Engineer: The target is a putative ester cyclase from Sphingomonas, possibly just one domain of it: MNLEITYHAYLDYLNSKDLAQLERFVAENVIHNGQSVGLEGYRKMIADDQSDIPDLRFTAELLIADVSNIAARLRFDCHPKRRFRDIDVNGRRVIFHENVFYRFANGKIQEVWSVMDKAEIEKNVAAV

The starting binder is an antibody Fv: VH: EVQLVESGPGLVQPSQSLSITCTVSGFSLTDRGVHWVRQSPGKGLEWLGVIFTNGAKVYNAAFISRLSITKDNSKSQVFFKMNSLQPNDTAVYYCDRMDYVDAYFDYWGQGTLVTVSA VL: DVLMTQSPLSLPVSLGDQASISCRSSQTLQDSDGNDFFEWYLQKPGQSPKLLIYKGSDRYYGVPDRFSGSGSGTDFTLKISRVEAEDLGVYYCFQGFHSPLTFGGGTKLEIK

The two are predicted to dock like this:
């Protein structure tokens, strides 16, 4: 399975802001941080972030892939409109990272372990 | 209208480097990735690699030691560089636009012939 | 590398004939949901390849309905119900499921 191409195509897809075809990349029964959120739950999570951050753009700074797994360090440089992850950003520029592991099954994202560095967001907001 | 146009050297001496520039129009390199594919009589169509919107790259393992793909979004240009050319690298080289979801190569350039002298 | 084997290598036809072109992959191209990562391209004389069929059976925008793709997994077929002069050229199959991405060797559709 061509996970490196698949994952970068997935990021390009997310950056198009069209979530109607998310099932192409994400399993119906996807698990996120130990919770069975399912495809619709996963779609909603992304849609909420897109709504909060109009200039949201996923960029992989580091990507490691094996036969069934992806490990990625994602960088965000954006301007959340109001509140994001319980932090009042109010249009200020923030730069932060998400470190994420994906397990793929049958060509689709089946399980996700994600840690977002909220401290980076808090630091950027405090400095402005 | 979407267009991709390859510009290359035509003739290359053995063991030298190949540089090709792909100039795109009708879309932005921040919106779509670009693949490179070559076509030769001996090997047919061969996929070489891809550069994505964020600058990430994936190369065919057979070429990874001698291939570099880069781009300049502001100039609408993708740059292909391959080192240590040999006569069997003689081919027409294409740059191709990637579709997000449906297809791998939705638009192809016209191609540029690169001949490596024997 | 996944080997994509096309047959026949050359297919002579008269205009108006039906044509059938086959492609076999050395490994399955189907995911667990039944999606096939398989495409057909046509390269007309003097031109670059152009997409005809993706996902095994879906016609790309502007492709006439006389083209139909079928098959799944490892065996795929392109049929042309009534060959026209504009259909002549070399047909290539392609797989996007395995790394590296690979093409078939081509099938030349030509006039008898």
């Amino acid at each position: 399975m061509n996970l490196e191409i698949t994952y970068h195509a997935y990021l390009d897809y997310l950056n198009s802001k069209d979530l109607a075809q998310l099932e192409r990349f994400v399993a119906e029964n996807v698990i996120h941080n130990g919770q069975s959120v399912g495809l619709e739950g996963y779609r909603k999570m992304i849609a909420d972030d897109q709504s909060d951050i109009p200039d949201l753009r996923f960029t992989a700074e580091l990507l490691i892939a094996d036969v069934s797994n992806i490990a990625a360090r994602l960088r965000f440089d954006c301007h959340p409109k109001r509140r994001f992850r319980d932090i009042d950003v109010n249009g200020r520029r923030v730069i932060f990272h998400e470190n994420v592991f994906y397990r793929f099954a049958n060509g689709k994202i089946q399980e996700v372990w994600s840690v977002m560095d909220k401290a980076e967001i808090e630091k950027n907001v405090a400095a402005v | 209208e979407v267009q991709l146009v390859e510009s290359g050297p035509g003739l290359v001496q053995p063991s030298q480097s190949l540089s090709i520039t792909c100039t795109v129009s009708g879309f932005s390199l921040t919106d779509r990735g670009v693949h490179w594919v070559r076509q030769s009589p001996g090997k047919g169509l061969e996929w070489l690699g891809v550069i994505f919107t964020n600058g990430a790259k994936v190369y065919n393992a057979a070429f990874i030691s001698r291939l570099s793909i880069t781009k300049d979004n502001s100039k609408s240009q993708v740059f292909f560089k391959m080192n240590s050319l040999q006569p069997n690298d003689t081919a027409v080289y294409y740059c191709d636009r990637m579709d997000y979801v449906d297809a791998y190569f939705d638009y192809w350039g016209q191609g540029t012939l690169v001949t490596v002298s024997a | 590398d996944v080997l994509m084997t096309q047959s026949p290598l050359s297919l002579p036809v008269s205009l108006g004939d039906q044509a059938s072109i086959s492609c076999r992959s050395s490994q399955t191209l189907q995911d667990s949901d039944g999606n096939d990562f398989f495409e057909w391209y046509l390269q007309k004389p003097g031109q670059s390849p152009k997409l005809l069929i993706y996902k095994g059976s879906d016609r790309y925008y502007g492709v006439p309905d006389r083209f139909s793709g079928s098959g799944s997994g490892t065996d795929f077929t392109l049929k042309i119900s009534r060959v026209e002069a504009e259909d002549l050229g070399v047909y290539y199959c392609f797989q996007g499921f395995h790394s590296p991405l690979t093409f078939g060797g081509g099938t030349k559709l030509e006039i008898k």

How does it sit?

Analyst: All structures and binding effects here are computed predictions, not laboratory measurements. H: and L: mark the antibody's heavy and light chains, each numbered sequentially, and unprefixed residues belong to the target.

CDR-H2 lies along the target's N-terminal helix. H:F52 covers I5, H8, A9 and D12, H:T53 hydrogen-bonds to D12 and R57, H:A56 meets H8, and H:V58 meets E4 and I5. Framework H:W47 and L:L101 also rest on I5. In CDR-H3, H:Y100 lies against D12, Y13 and S16, and H:V101 against Y13, Q21 and R24. In the light chain, L:S32 touches N106, L:D33 forms a salt bridge with K108, and L:F97 and L:S99 engage N2.

Engineer: Characterise the binding outcome of H:F52->D + H:T53->S + L:N35->G.

Analyst: Predicted binding is severely impaired, and the variant has no reliable placement. Aspartate replaces the ring covering the helix with a negative charge near D12, a plausible mismatch. Serine keeps threonine's hydroxyl but lacks its methyl, while L:N35 only grazes K108 to begin with. This step cannot separate their effects.

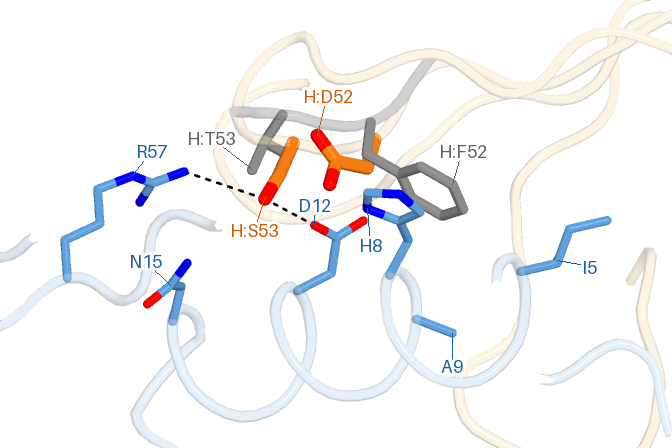
H:F52->D and H:T53->S near target I5, H8, A9, D12 and R57, with old side chains gray, new ones orange and target residues blue. The close-ups each come from a single predicted structure, whose polar contacts are dashed; a bond that most other predictions lack is treated as absent in the text.

Engineer: What's the binding verdict on H:T53->Y + L:D31->T + L:F37->W?

Analyst: Unfavorable: much weaker predicted binding, again without a trustworthy pose. Tyrosine may be too long to reproduce threonine's hydrogen bonds to D12 and R57. In the parent sequence, the best design so far, L:D31 only brushes N106 and K108 and L:F37 has no lasting target contact, but either could matter for the shape of CDR-L1.

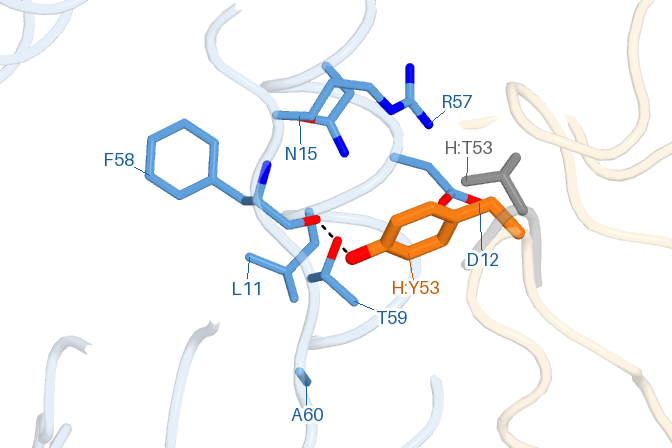
H:T53->Y beside target L11, D12, N15 and R57.

Engineer: Tighter or looser binding after H:Y100->I?

Analyst: Tighter, by prediction. Isoleucine keeps the contact with Y13 and gives up those with D12 and S16, while L:D31 settles against N106. A compact hydrophobic side chain may suit Y13 without pressing a ring against its polar neighbours. This variant becomes the parent sequence.

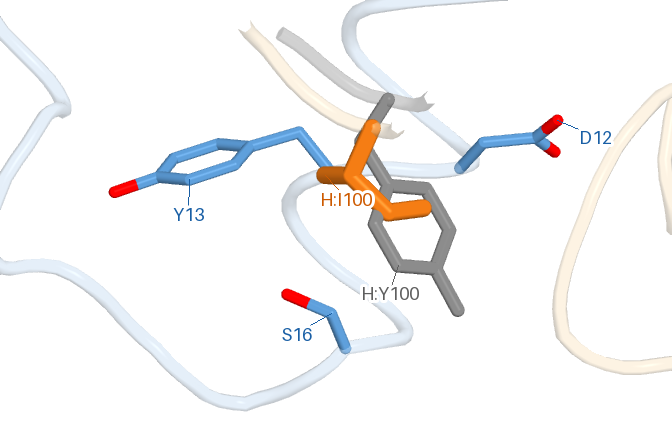
H:Y100->I with target D12, Y13 and S16.

Engineer: Might the H:T53->I + H:Y104->F + L:S32->Y variant be expected to bind the target more poorly?

Analyst: Yes, far poorer binding is expected. Isoleucine retains the packing and backbone hydrogen bond to D12, but without a hydroxyl it loses the side-chain bonds to D12 and R57. A new backbone bond from H:N54 to D12 apparently does not compensate. H:F104 still just skims I5 and L:Y32 still meets N106, so the missing hydroxyl at H:53 is the likeliest cause, though untested alone.

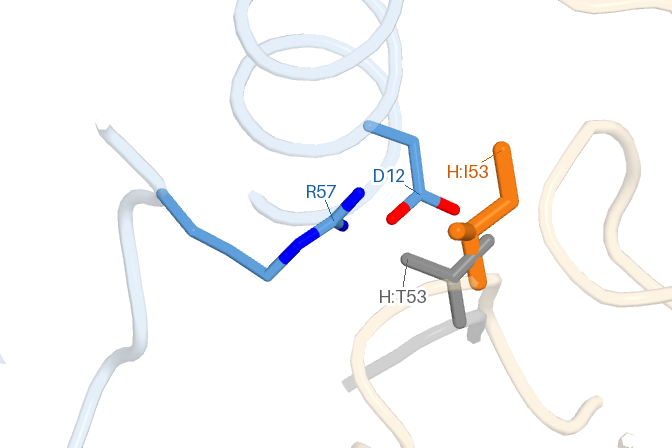
H:T53->I next to target D12 and R57.

Engineer: Classify the effect of H:A56->V + L:D33->N + L:S99->G on interface affinity: enhancing, neutral, or detrimental?

Analyst: Strongly detrimental in the model. H:V56 stays against H8. L:N33 still touches K108 but, being neutral, forms no salt bridge, and L:G99 hardly reaches N2. L:F97 also loses its backbone hydrogen bond with N2, and L:D31 leaves N106. The light chain's hold loosens at several points, and no one mutation can be blamed.

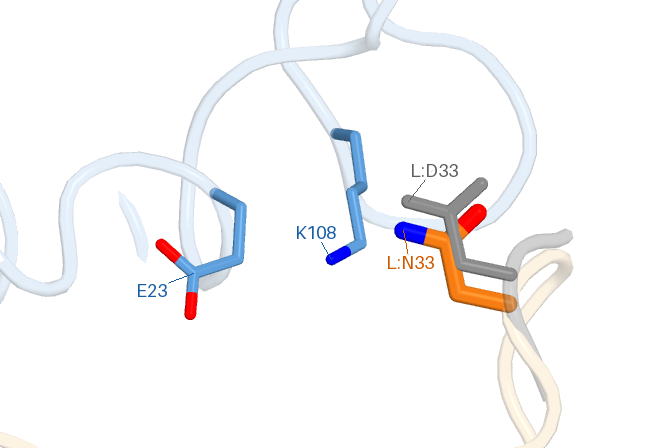
L:D33->N with target E23 and K108.

Engineer: If H:V58->L + L:F97->L + L:L101->F were made, would you call the result a stronger or weaker binder?

Analyst: Much weaker, as predicted, with no dependable pose. H:V58 and L:L101 both lie against I5, so enlarging them together may crowd it. Meanwhile, leucine removes the L:F97 ring from beside N106, which might disturb that residue's backbone bond to N2.

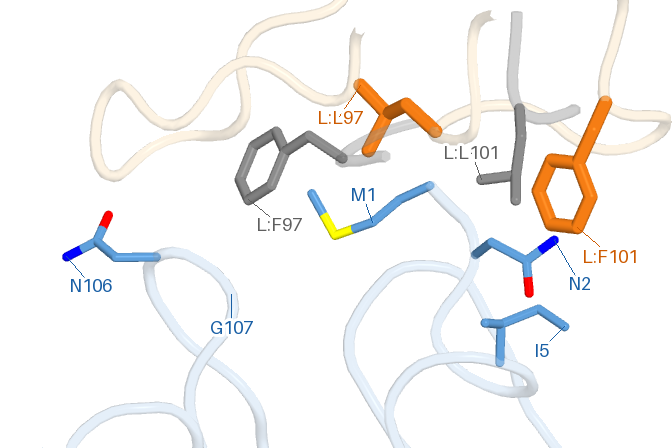
L:F97->L and L:L101->F near target N2, I5, N106 and G107.

Engineer: Characterise the binding outcome of H:D31->K + H:I100->Y + H:V101->I.

Analyst: Computed binding is impaired. H:I101 keeps Y13, trades Q21 for F25 and makes a backbone hydrogen bond to R24, while H:K31, like the aspartate, makes no stable contact. Tyrosine at H:100 touches D12 again, and L:D31 comes off N106. That undoes the earlier favorable mutation and probably explains some of the decline.

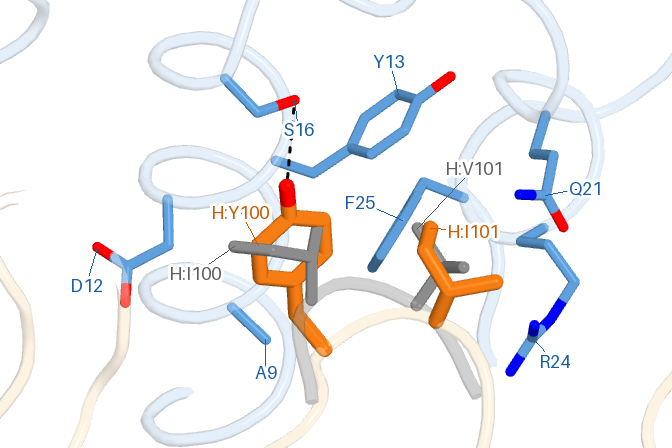
H:I100->Y and H:V101->I among target D12, Y13, Q21, R24 and F25.

Engineer: What's the binding verdict on H:T53->R + H:N54->W + H:I100->L?

Analyst: Unfavorable: predicted binding drops sharply, and the placement is uncertain. Arginine might pair with D12, but it removes threonine's hydroxyl and brings positive charge near R57. Tryptophan adds bulk where H:N54 skirts the helix and the strand at T59 and A60. Crowding in CDR-H2 is plausible, and the effect of leucine at H:100, the position facing Y13, cannot be read separately.

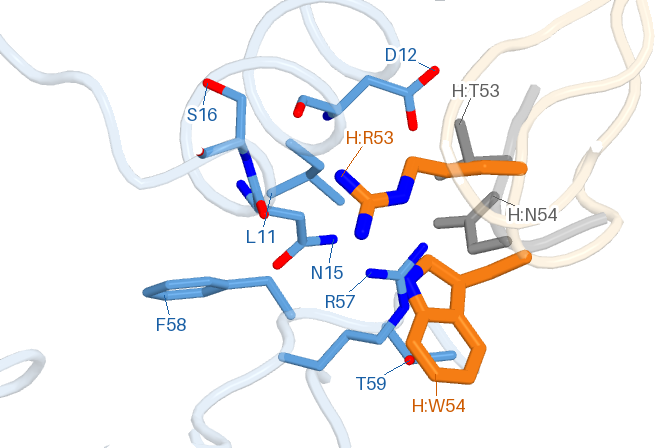
H:N54->W and H:T53->R, laid onto the earlier design's pose, near target L11, D12, R57 and T59.

Engineer: Tighter or looser binding after H:V50->Y?

Analyst: Far looser in the prediction, with no convincing pose. H:V50 only grazes I5, yet the slight contact need not mean spare room. Several binder side chains already surround I5, and a tyrosine ring probably cannot fit among them.

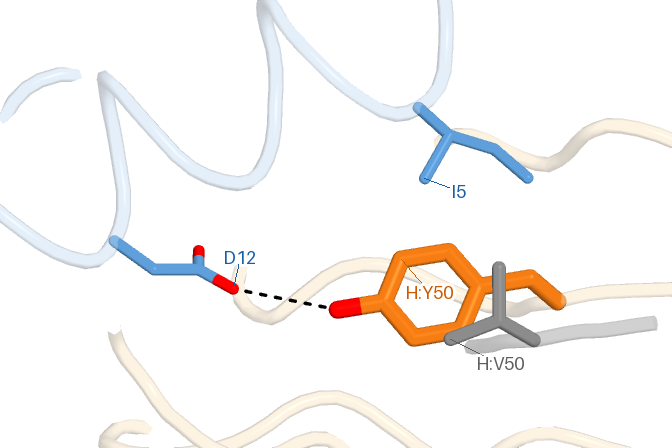
H:V50->Y with target I5 and D12.

Engineer: Might the H:V101->L + L:D33->G + L:S99->G variant be expected to bind the target more poorly?

Analyst: No, it is predicted to bind better. H:L101 keeps Y13 and Q21, reaches F25 and makes a backbone hydrogen bond to R24. Leucine's length may suit this partly aromatic patch. L:G33 gives up the K108 salt bridge and L:D31 leaves N106, but L:S32 gains a backbone hydrogen bond with N106, perhaps because glycine lets the loop bend. L:G99 barely reaches M1 and N2.

The credit belongs to the combination, which becomes the parent sequence. Evidently, losing the salt bridge and L:S99, as also happens in the earlier step with L:D33->N, need not be harmful.

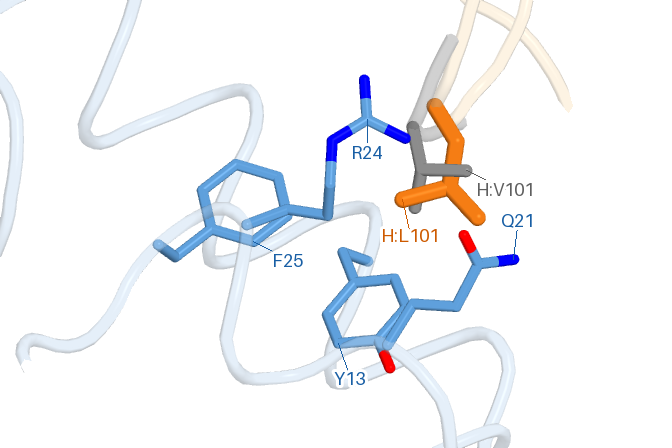
H:V101->L with target Y13, Q21, R24 and F25.

Engineer: Classify the effect of H:N54->A + H:A56->K + L:G33->D on interface affinity: enhancing, neutral, or detrimental?

Analyst: Detrimental, according to the prediction. L:D33 restores the K108 salt bridge, and H:K56 keeps H8 while hydrogen-bonding to the backbone of A60 and E61. H:A54 sheds most of asparagine's light contacts, brushing only D12. The contacts do not readily explain the loss, though new polar bonds may fail to repay the cost of displacing water.

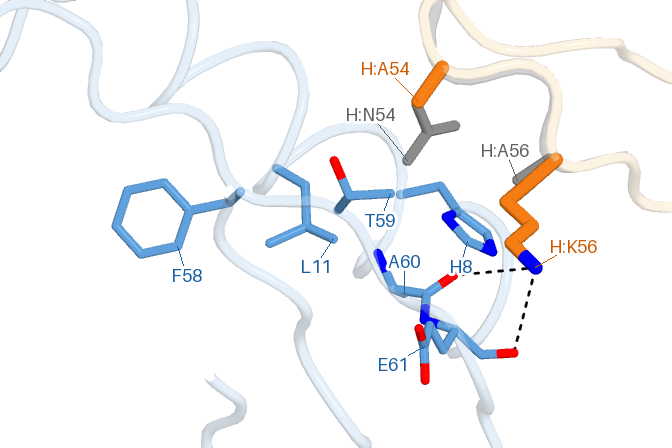
H:A56->K and H:N54->A near target H8, L11, T59, A60 and E61.

Engineer: If H:D31->E were made, would you call the result a stronger or weaker binder?

Analyst: Neither; predicted binding is comparable. The mutation keeps the charge, and neither side chain in this CDR-H1 position holds a contact with the target. The parent sequence keeps its aspartate.

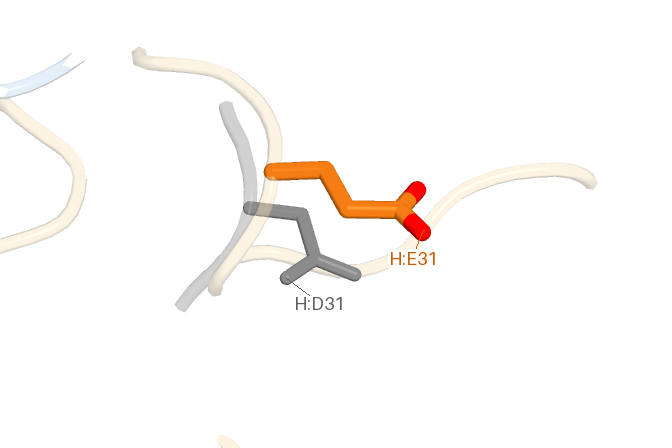
H:D31->E, with no target residue close enough to be drawn.

Engineer: Characterise the binding outcome of H:F52->G.

Analyst: Modelled binding is greatly impaired, and no credible pose emerges. Glycine removes the whole surface covering I5, H8, A9 and D12, and may also loosen CDR-H2. This mutation stands alone, so it directly supports H:F52 as an anchor, consistent with the step that puts aspartate there.

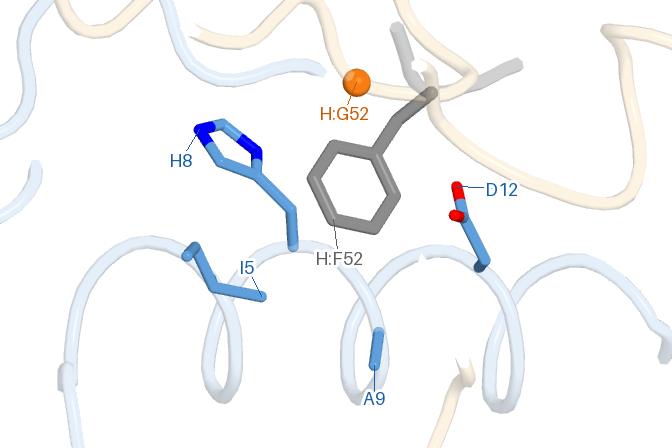
H:F52->G against target I5, H8, A9 and D12.

Engineer: What's the binding verdict on L:F97->I?

Analyst: Unfavorable: far weaker binding is predicted. In the parent sequence, phenylalanine rests on G107 and its backbone hydrogen-bonds to N2. Isoleucine does neither, only brushing M1 and N2. The losses spread to the heavy chain, where H:F52 leaves A9, H:T53 loses its bond to R57 and H:L101 leaves Q21. The ring seems to help seat the whole Fv, which also fits the result with leucine here.

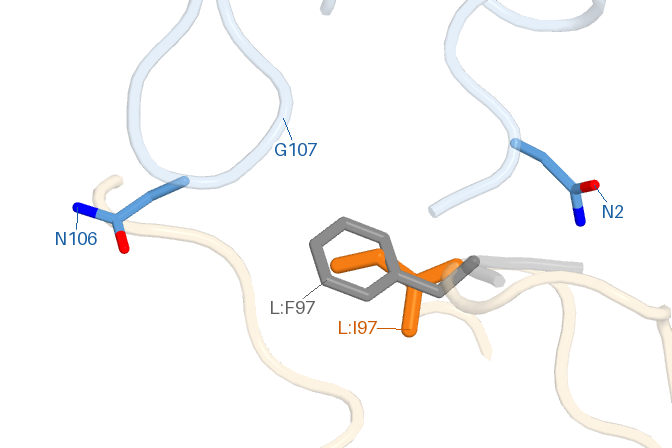
L:F97->I near target N2, N106 and G107.

Engineer: Tighter or looser binding after L:H98->Q?

Analyst: Looser, as computed. Both side chains scarcely touch N2, but with glutamine the neighbouring L:F97 loses its contact with G107. Histidine may work indirectly, by holding CDR-L3 in shape.

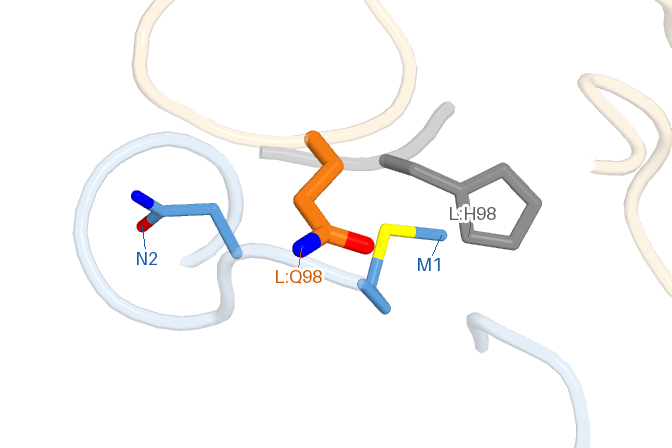
L:H98->Q with target M1 and N2.

Engineer: Which design comes out best overall?

Analyst: The one carrying H:Y100->I + H:V101->L + L:D33->G + L:S99->G: VH: EVQLVESGPGLVQPSQSLSITCTVSGFSLTDRGVHWVRQSPGKGLEWLGVIFTNGAKVYNAAFISRLSITKDNSKSQVFFKMNSLQPNDTAVYYCDRMDILDAYFDYWGQGTLVTVSA VL: DVLMTQSPLSLPVSLGDQASISCRSSQTLQDSGGNDFFEWYLQKPGQSPKLLIYKGSDRYYGVPDRFSGSGSGTDFTLKISRVEAEDLGVYYCFQGFHGPLTFGGGTKLEIK

It is predicted to bind far better than the start, with moderate confidence in the interface. H:D102 forms a salt bridge with R24, although L:K55 places a like charge near that arginine, and L:D31 lies against K108.

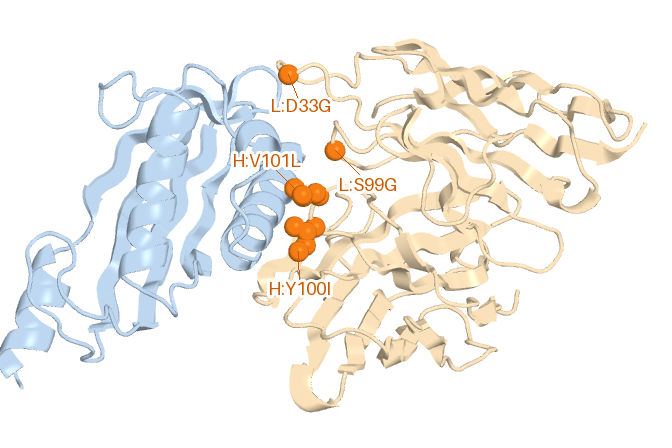
The whole final complex, target pale blue and binder pale orange, with side chains that differ from the start as orange spheres.

Engineer: So what does this target want from a binder?

Analyst: The predictions favor an aromatic H:F52 across the N-terminal helix, with a small hydroxyl-bearing H:T53 serving D12 and R57, though threonine's role is inferred only from combined mutations. Around I5, they favor the existing hydrophobic fit of H:W47, H:V50, H:V58 and L:L101. The Y13 patch suits aliphatic side chains: isoleucine at H:100 and, less certainly, leucine at H:101 reaching F25. In the light chain, they favor the L:F97 ring by G107, L:H98 beside it, and backbone bonds to N2 and N106.

They disfavor a bulky ring at H:50, removing the ring at H:52 or L:97, and probably losing the hydroxyl at H:53. The K108 salt bridge appears dispensable, and added polar contacts do not by themselves promise stronger predicted binding.